Student: The target is the SH2 domain of transcription elongation factor Spt6 from Emericella nidulans.

Target sequence: PLFRPFNSTQAVEFLGSQSRGDVVIRPSSKGPDHLAVTWKVADGIFQHIDVLELDKENEFSVGRTLKVGGRFTYSDLDDLIFNHVKAMAKKVDEMMLHEKY

Starting minibinder: SSKEMIQKIAKIYIRKFKKESEDPIEFIIKVALIIKREMKKAGIKKLNLYFEDDDGQLWEVEVNGDDSDDDDQ

A model of the two together, with the target as the first chain:
Amino acid sequence: PLFRPFNSTQAVEFLGSQSRGDVVIRPSSKGPDHLAVTWKVADGIFQHIDVLELDKENEFSVGRTLKVGGRFTYSDLDDLIFNHVKAMAKKVDEMMLHEKY
Amino acid sequence: SSKEMIQKIAKIYIRKFKKESEDPIEFIIKVALIIKREMKKAGIKKLNLYFEDDDGQLWEVEVNGDDSDDDDQ
Repeated sequence: PLFRPFNSTQAVEFLGSQSRGDVVIRPSSKGPDHLAVTWKVADGIFQHIDVLELDKENEFSVGRTLKVGGRFTYSDLDDLIFNHVKAMAKKVDEMMLHEKY
Repeated sequence: SSKEMIQKIAKIYIRKFKKESEDPIEFIIKVALIIKREMKKAGIKKLNLYFEDDDGQLWEVEVNGDDSDDDDQ
């Protein structure tokens, strides 16, 4: 649903006009077992996240287990988006409210 | 030279915020905001920042210094 055939530059260009917290899921240059997630942290600030897919049914399906770094494991893309990315976005919103400059 | 200056500023703030913050996301975002401000002053349009936390997780943060809203002010 959020998959875009974007590289990292195209994802940032797309997200530039979007709201803080918006997410793009895209192909990874690391290979077919990887996804990349790019999200808008703040105006002009974006994070690129490497996602390793495990337990894929086939080359064209999303893996049944998603790993971010060495310690974070998620059961599907919705789990990753809501419990990793949106949790970070909420933290950023709280920070922006406190750093009124 | 301007990129080297921003990298030195980033290392200073990374060291400072790491001591003050236990939340790696809060730390990374604070550093990115300061770097974006310094990039605007130096006329640098884009930097990619790479952070490695204590767990070995690599964070890639892209910062764009060219903000069209600043041109209106």

Every structure and binding outcome discussed here is a computational prediction, not a measurement.

What does E62T do? The binder's E62, on strand 2, touches target V12, pairs its backbone with target F46 and hydrogen-bonds to target H48.

Tutor: Predicted binding stays about the same. Threonine keeps all those contacts, so the negative charge seems dispensable. The starting design remains the best design so far.

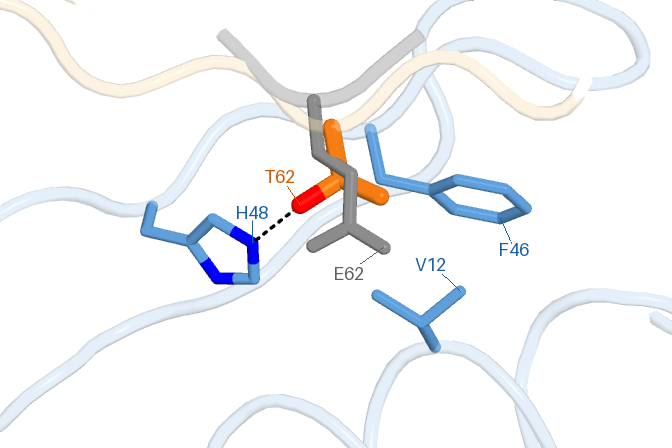
E62T beside target V12, F46 and H48, with the old side chain gray, the new one orange and target residues blue. Dashes in these pictures mark polar contacts in a single prediction; the description keeps to bonds found in a majority of the models.

Student: What about K30M with L33F, on the binder's helix 2? K30 rests against target M95, and L33 against target I45 and M96.

Tutor: The pair is expected to make little difference and is not kept. M30 still meets M95, while F33 adds target A42 and V92. Extra hydrophobic contact evidently need not bring a gain.

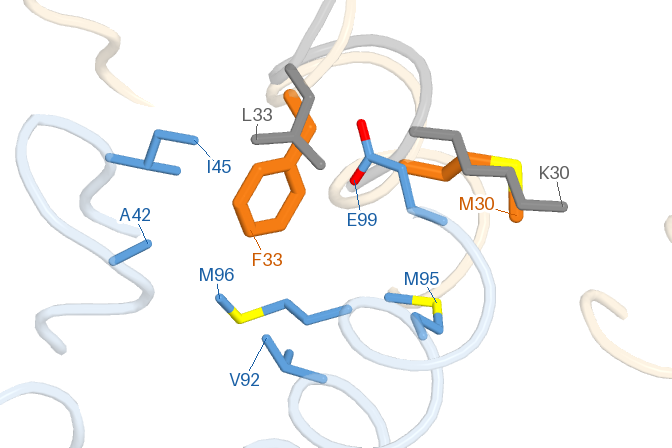
L33F and K30M with target A42, I45, V92, M95 and M96.

Student: And K30N alone, replacing the lysine that lies on target M95?

Tutor: Binding is predicted to hold level, so K30 stays. Asparagine also touches M95, which suggests that this contact needs neither length nor charge.

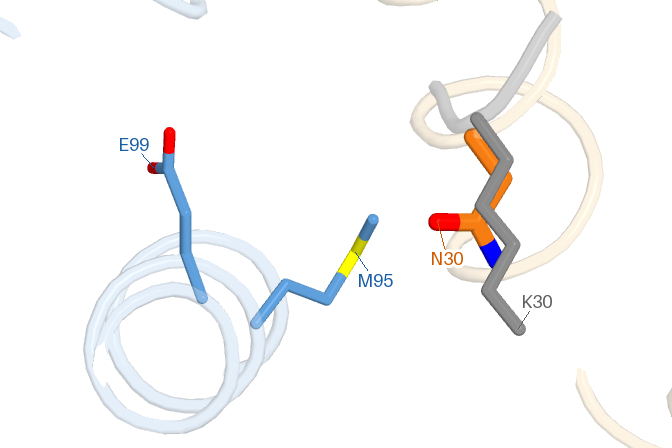
K30N near target M95 and E99.

Student: E62F puts a ring where the binder's glutamate meets target V12, F46 and H48. What happens?

Tutor: No real shift is predicted, and the change is dropped. F62 keeps the backbone pairing and lies against V12 and F46, but loses the hydrogen bond to H48. The gain and loss may cancel.

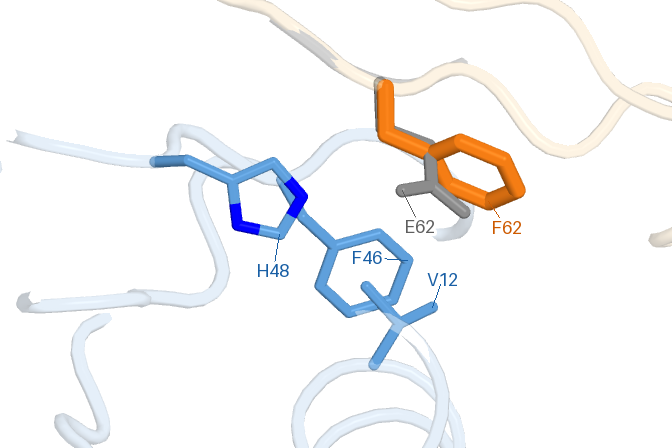
E62F with target V12, F46 and H48.

Student: The binder's I25, on helix 2, contacts target M88. How does I25K fare?

Tutor: It is predicted to bind about equally well, so I25 stays. Lysine reaches target F72 and H84 as well as M88, while binder E26 loses target M95. Its long carbon chain probably stands in for isoleucine.

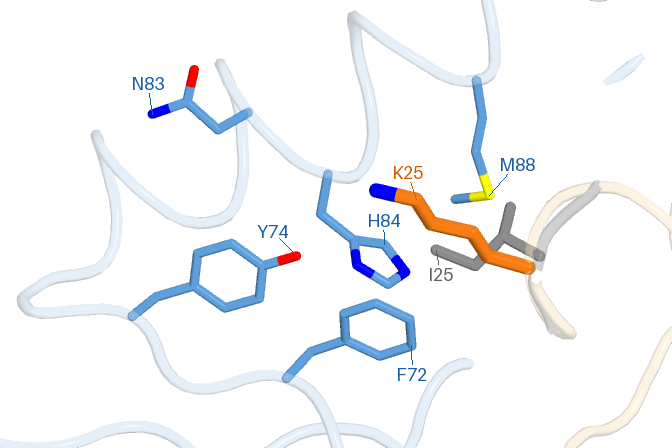
I25K near target F72, H84 and M88, with the old binder laid onto the new pose.

Student: E60R reverses a charge on strand 2, where the binder's E60 leans on target H48 and pairs with its backbone. Does that matter?

Tutor: It is expected neither to help nor to hurt, and is left out. Arginine comes near the target's positive R26 but keeps the H48 contacts. Backbone pairing may count for more here than charge.

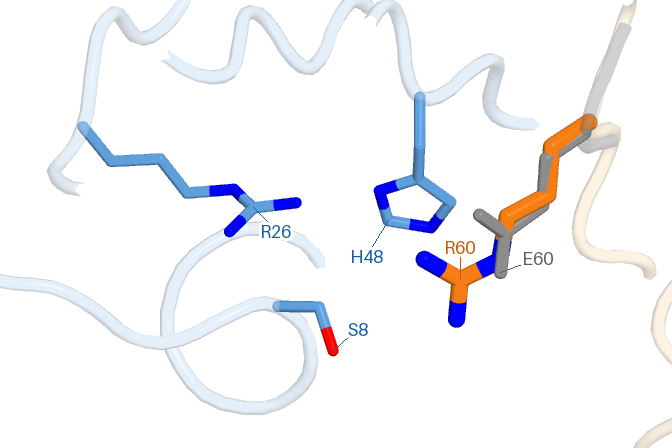
E60R with target S8, R26 and H48.

Student: What if K30A trims the binder side chain that touches target M95?

Tutor: Predicted binding is essentially unchanged, and K30 again stays. Alanine touches target Y101 instead, so the contact between position 30 and M95 looks optional.

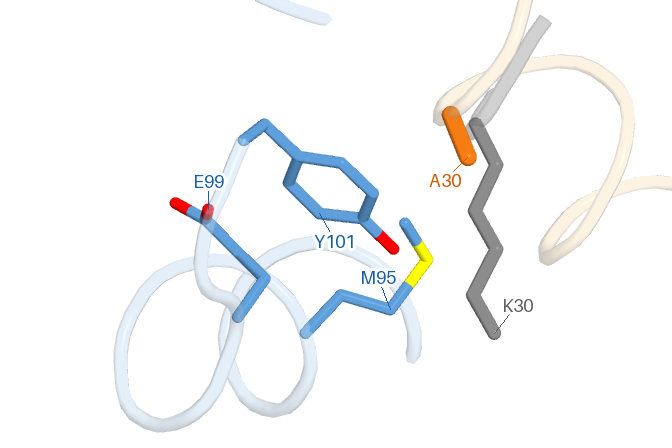
K30A near target M95, E99 and Y101.

Student: How about K30G with E60L, where the old residues contact target M95 and H48, respectively?

Tutor: This variant is predicted to bind worse and is discarded. G30 hardly reaches M95, while L60 keeps the H48 contacts. Glycine may destabilize the helix, or leucine may suit its polar surroundings poorly, but the effects cannot be separated.

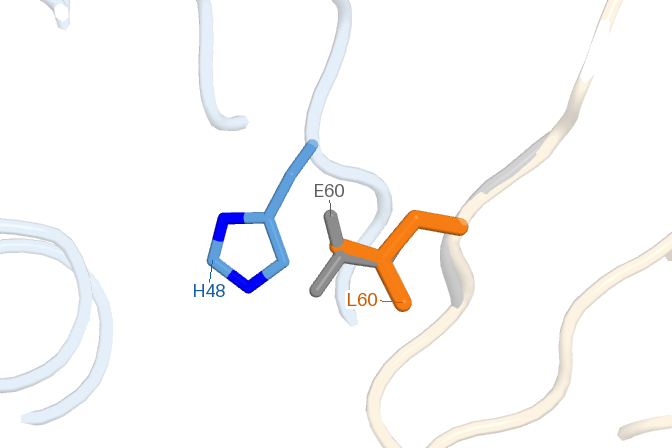
E60L beside target H48.

Student: A32G removes a methyl group from the binder's helix 2 that sits against target I45. What follows?

Tutor: It is predicted to strengthen binding greatly, making this the best design so far. G32 only grazes I45, and contacts shift along the helix. Binder I25 gains target K91, binder I29 trades target V41 for M96, and binder L33 and K36 lose target M96 and I45, respectively. Removing the methyl may let the helix settle more comfortably, though the contacts alone don't explain so large a gain.

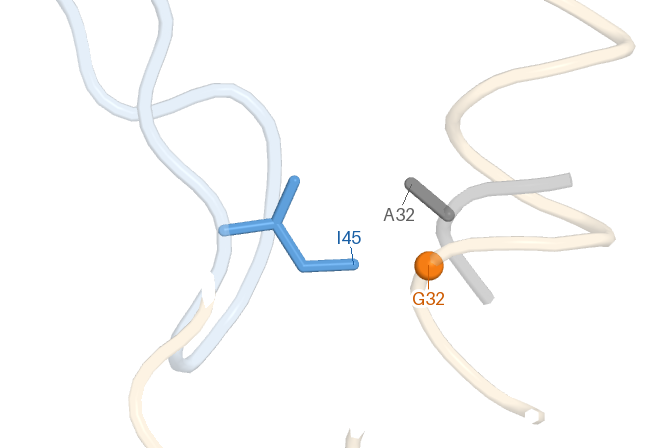
A32G beside target I45.

Student: With G32 carried forward, what does S68G do? That binder loop serine has no steady target contact.

Tutor: The prediction is about the same, so S68 stays. Glycine makes no lasting contact either, which is probably why.

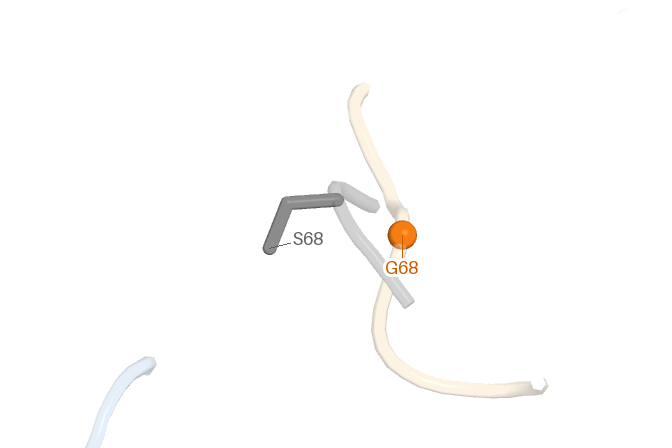
S68G, with no target residue close enough to draw.

Student: And I29L with V63M? The binder's I29 contacts target M95 and M96, while its V63, on strand 2, just brushes target G44.

Tutor: Together they are expected to leave binding where it is, and neither is kept. L29 meets target V92 and M95, and M63 remains marginal to G44. This greasy target patch seems to accept either aliphatic shape at position 29.

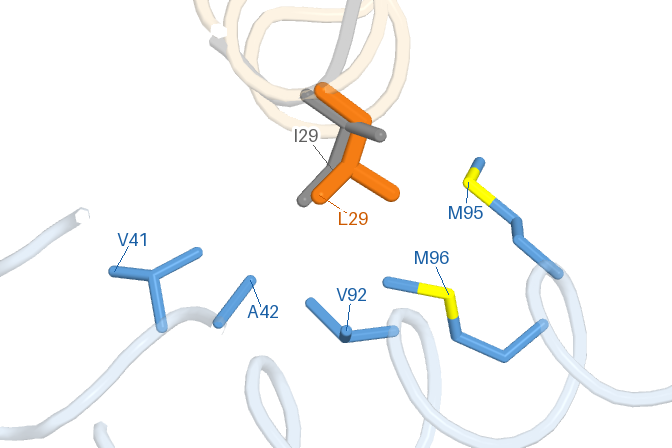
I29L among target V41, A42, V92, M95 and M96.

Student: What about N64R with D67L? The binder's N64, on strand 2, pairs its backbone with target G44, and its loop residue D67 scarcely reaches target D43 and G44.

Tutor: The pair is expected to help, and joins G32 in the best design so far. R64 keeps the backbone pairing, and both new side chains lie against target V12 and F46. Target D43 also gains a salt bridge from binder K36 and a hydrogen bond from binder S68. Covering a hydrophobic patch and removing an acid near D43 could both contribute, so neither change gets sole credit.

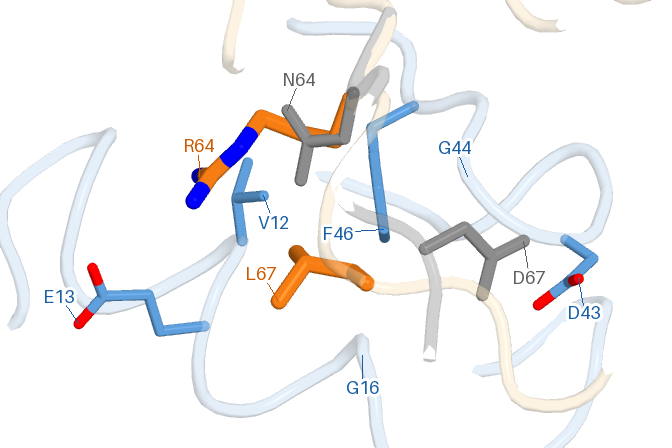
N64R and D67L with target V12, D43, G44 and F46.

Student: From there, what do R64Y and S68T do? R64 covers target V12 and F46, and S68 hydrogen-bonds to target D43.

Tutor: They are predicted to weaken binding and are rejected. Y64 retains the packing and backbone pairing, but T68 has no steady contact, and binder K36 loses its salt bridge. A looser hold on D43 or a poor fit of the ring might contribute, but the cause is uncertain.

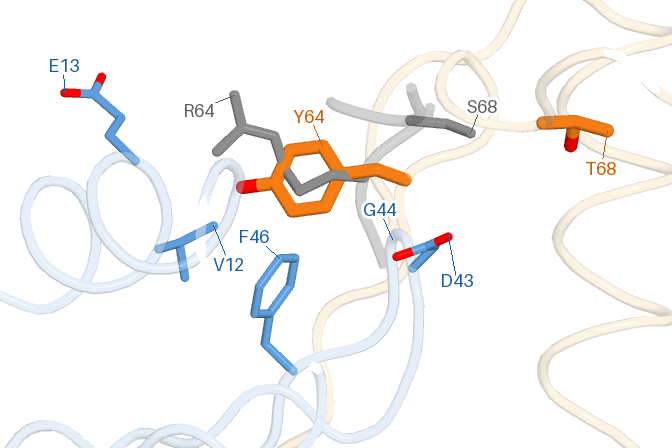
R64Y and S68T with target V12, D43, G44 and F46.

Student: How about L33I with L67A? The binder's L33 touches target I45, and its L67 touches target V12 and F46.

Tutor: Predicted binding is much the same, and both leucines stay. I33 only skims I45, A67 leaves its patch, and the K36 salt bridge and S68 hydrogen bond to target D43 disappear. Those contacts therefore look dispensable. That hints at a role for binder R64 in the earlier gain, without isolating it.

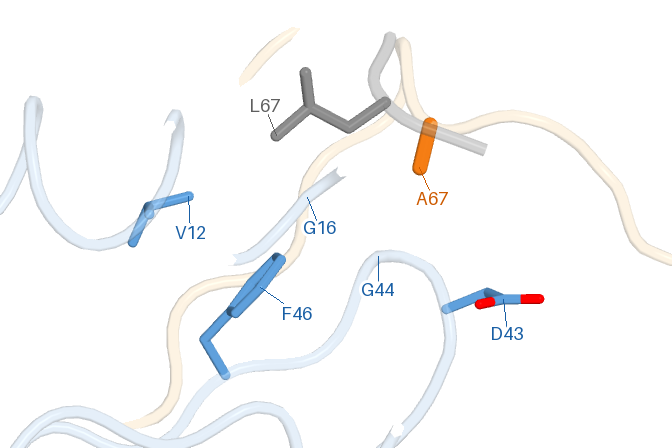
L67A near target V12, D43, G44 and F46.

Student: What does E62H do, given the glutamate's contacts with target V12, F46 and H48?

Tutor: It is expected to hurt, so E62 stays. Histidine keeps V12 and the backbone pairing but loses the hydrogen bond to H48. E62F loses that bond without penalty in the starting design, so the loss is at most a partial explanation.

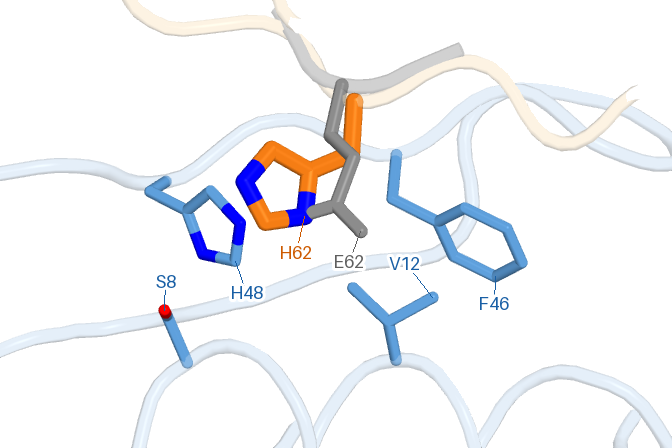
E62H with target S8, V12, F46 and H48.

Student: And E62Q, which swaps that same acid beside target V12 and H48 for an amide?

Tutor: This variant is predicted to bind about as well, and is not adopted. Glutamine retains only the backbone pairing with target F46. Since the H48 bond is again expendable, histidine's trouble may lie in its own shape or chemistry.

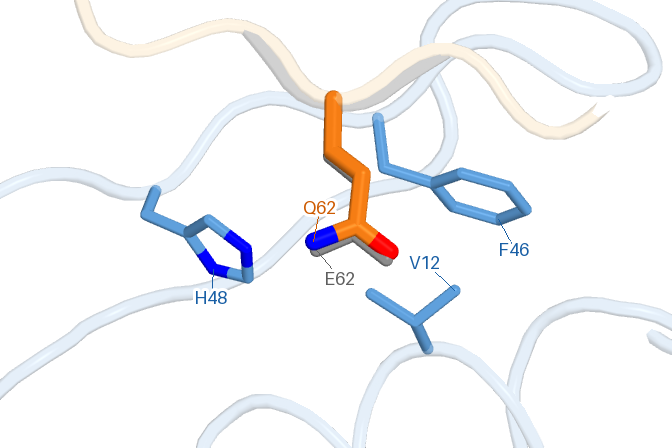
E62Q with target V12, F46 and H48.

Student: What about D23T with E62R? The binder's loop residue D23 forms a salt bridge with target K91, and E62 meets target V12, F46 and H48.

Tutor: The variant is predicted to bind far worse and is discarded. T23 loses the salt bridge, while R62 keeps V12 and the backbone pairing but loses the H48 bond. The missing charge pair may be costly, as may placing another arginine beside binder R64. Either or both could be responsible.

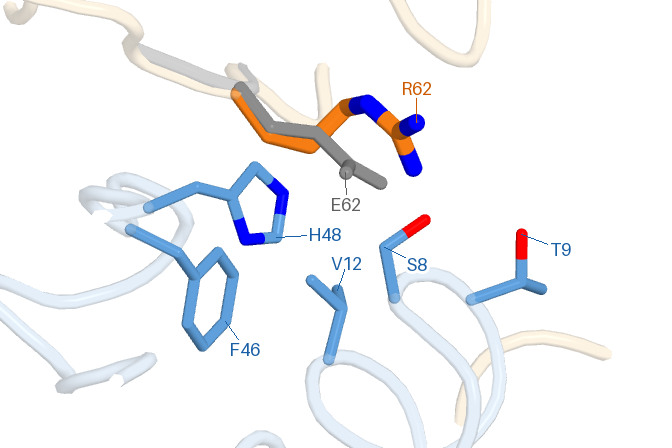
E62R with target S8, T9, V12, F46 and H48.

Student: How does E60D with E62F fare? Both binder glutamates contact target H48, and E62 also meets target V12 and F46.

Tutor: The combination is expected to hurt and is not kept. D60 preserves its contacts, and F62 lies on V12 and F46 without bonding to H48, while binder L67 loses V12. E62F alone is neutral in the starting design, so the ring may now crowd an occupied patch, or aspartate may suit the strand poorly.

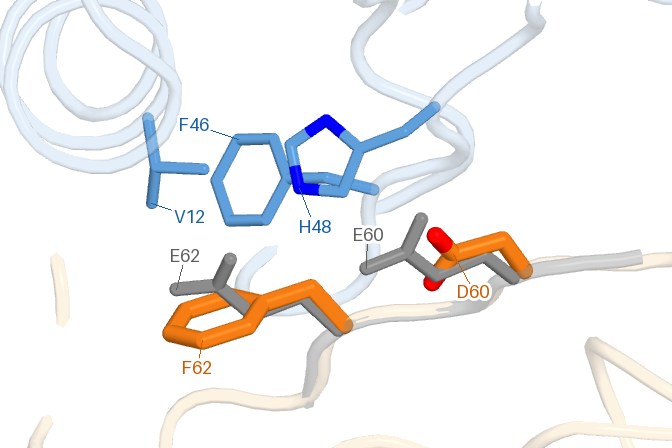
E62F and E60D with target V12, F46 and H48.

Student: What does D69V do? That binder loop aspartate makes only glancing contact with target D43.

Tutor: No appreciable effect on binding is predicted, so D69 stays. V69 makes a backbone hydrogen bond to D43, and binder D55 gains target F72. The loop may be too flexible for the new bond to matter.

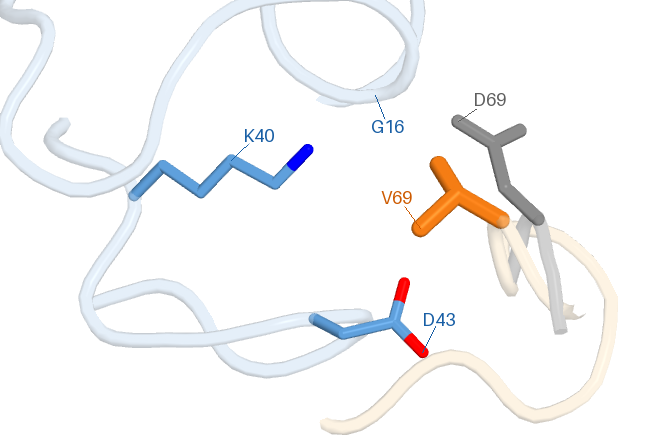
D69V near target G16, K40 and D43.

Student: Which design comes out best overall?

Tutor: The one carrying A32G, N64R and D67L. It is predicted to bind far better than the start, with a confidently modelled interface.

Final sequence: SSKEMIQKIAKIYIRKFKKESEDPIEFIIKVGLIIKREMKKAGIKKLNLYFEDDDGQLWEVEVRGDLSDDDDQ

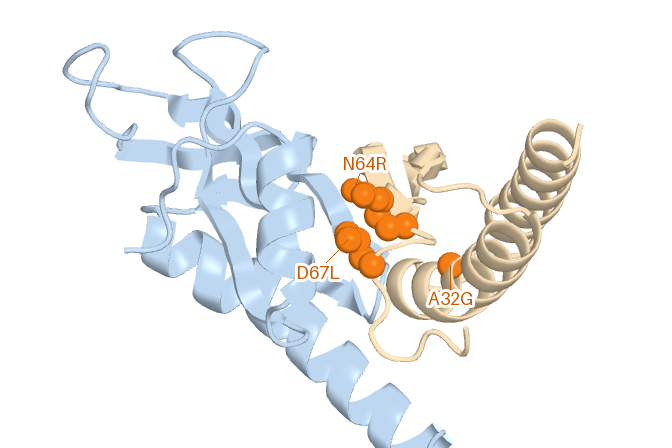
The whole final complex, with the target pale blue, the binder pale orange and side chains that differ from the start as orange spheres.

Student: So what does this target want from a binder?

Tutor: The predictions favor a strand and a helix working together. On the strand, binder positions 60, 62 and 64 pair with the backbones of target H48, F46 and G44. Glutamate suits 60, and glutamate or glutamine suits 62. Arginine at 64 with leucine at 67 covers target V12 and F46, although the leucine appears replaceable.

On the helix, aliphatic side chains at binder positions 25, 29 and 33 meet target M88, V92, M95, M96 and I45. The clearest preference is for glycine over alanine at 32, facing I45, while position 30 accepts varied side chains. Around this core, binder D23 and K36 offer opposite charges to target K91 and D43.

The predictions argue against histidine at 62, and against the pairs K30G with E60L, R64Y with S68T, E60D with E62F and, above all, D23T with E62R.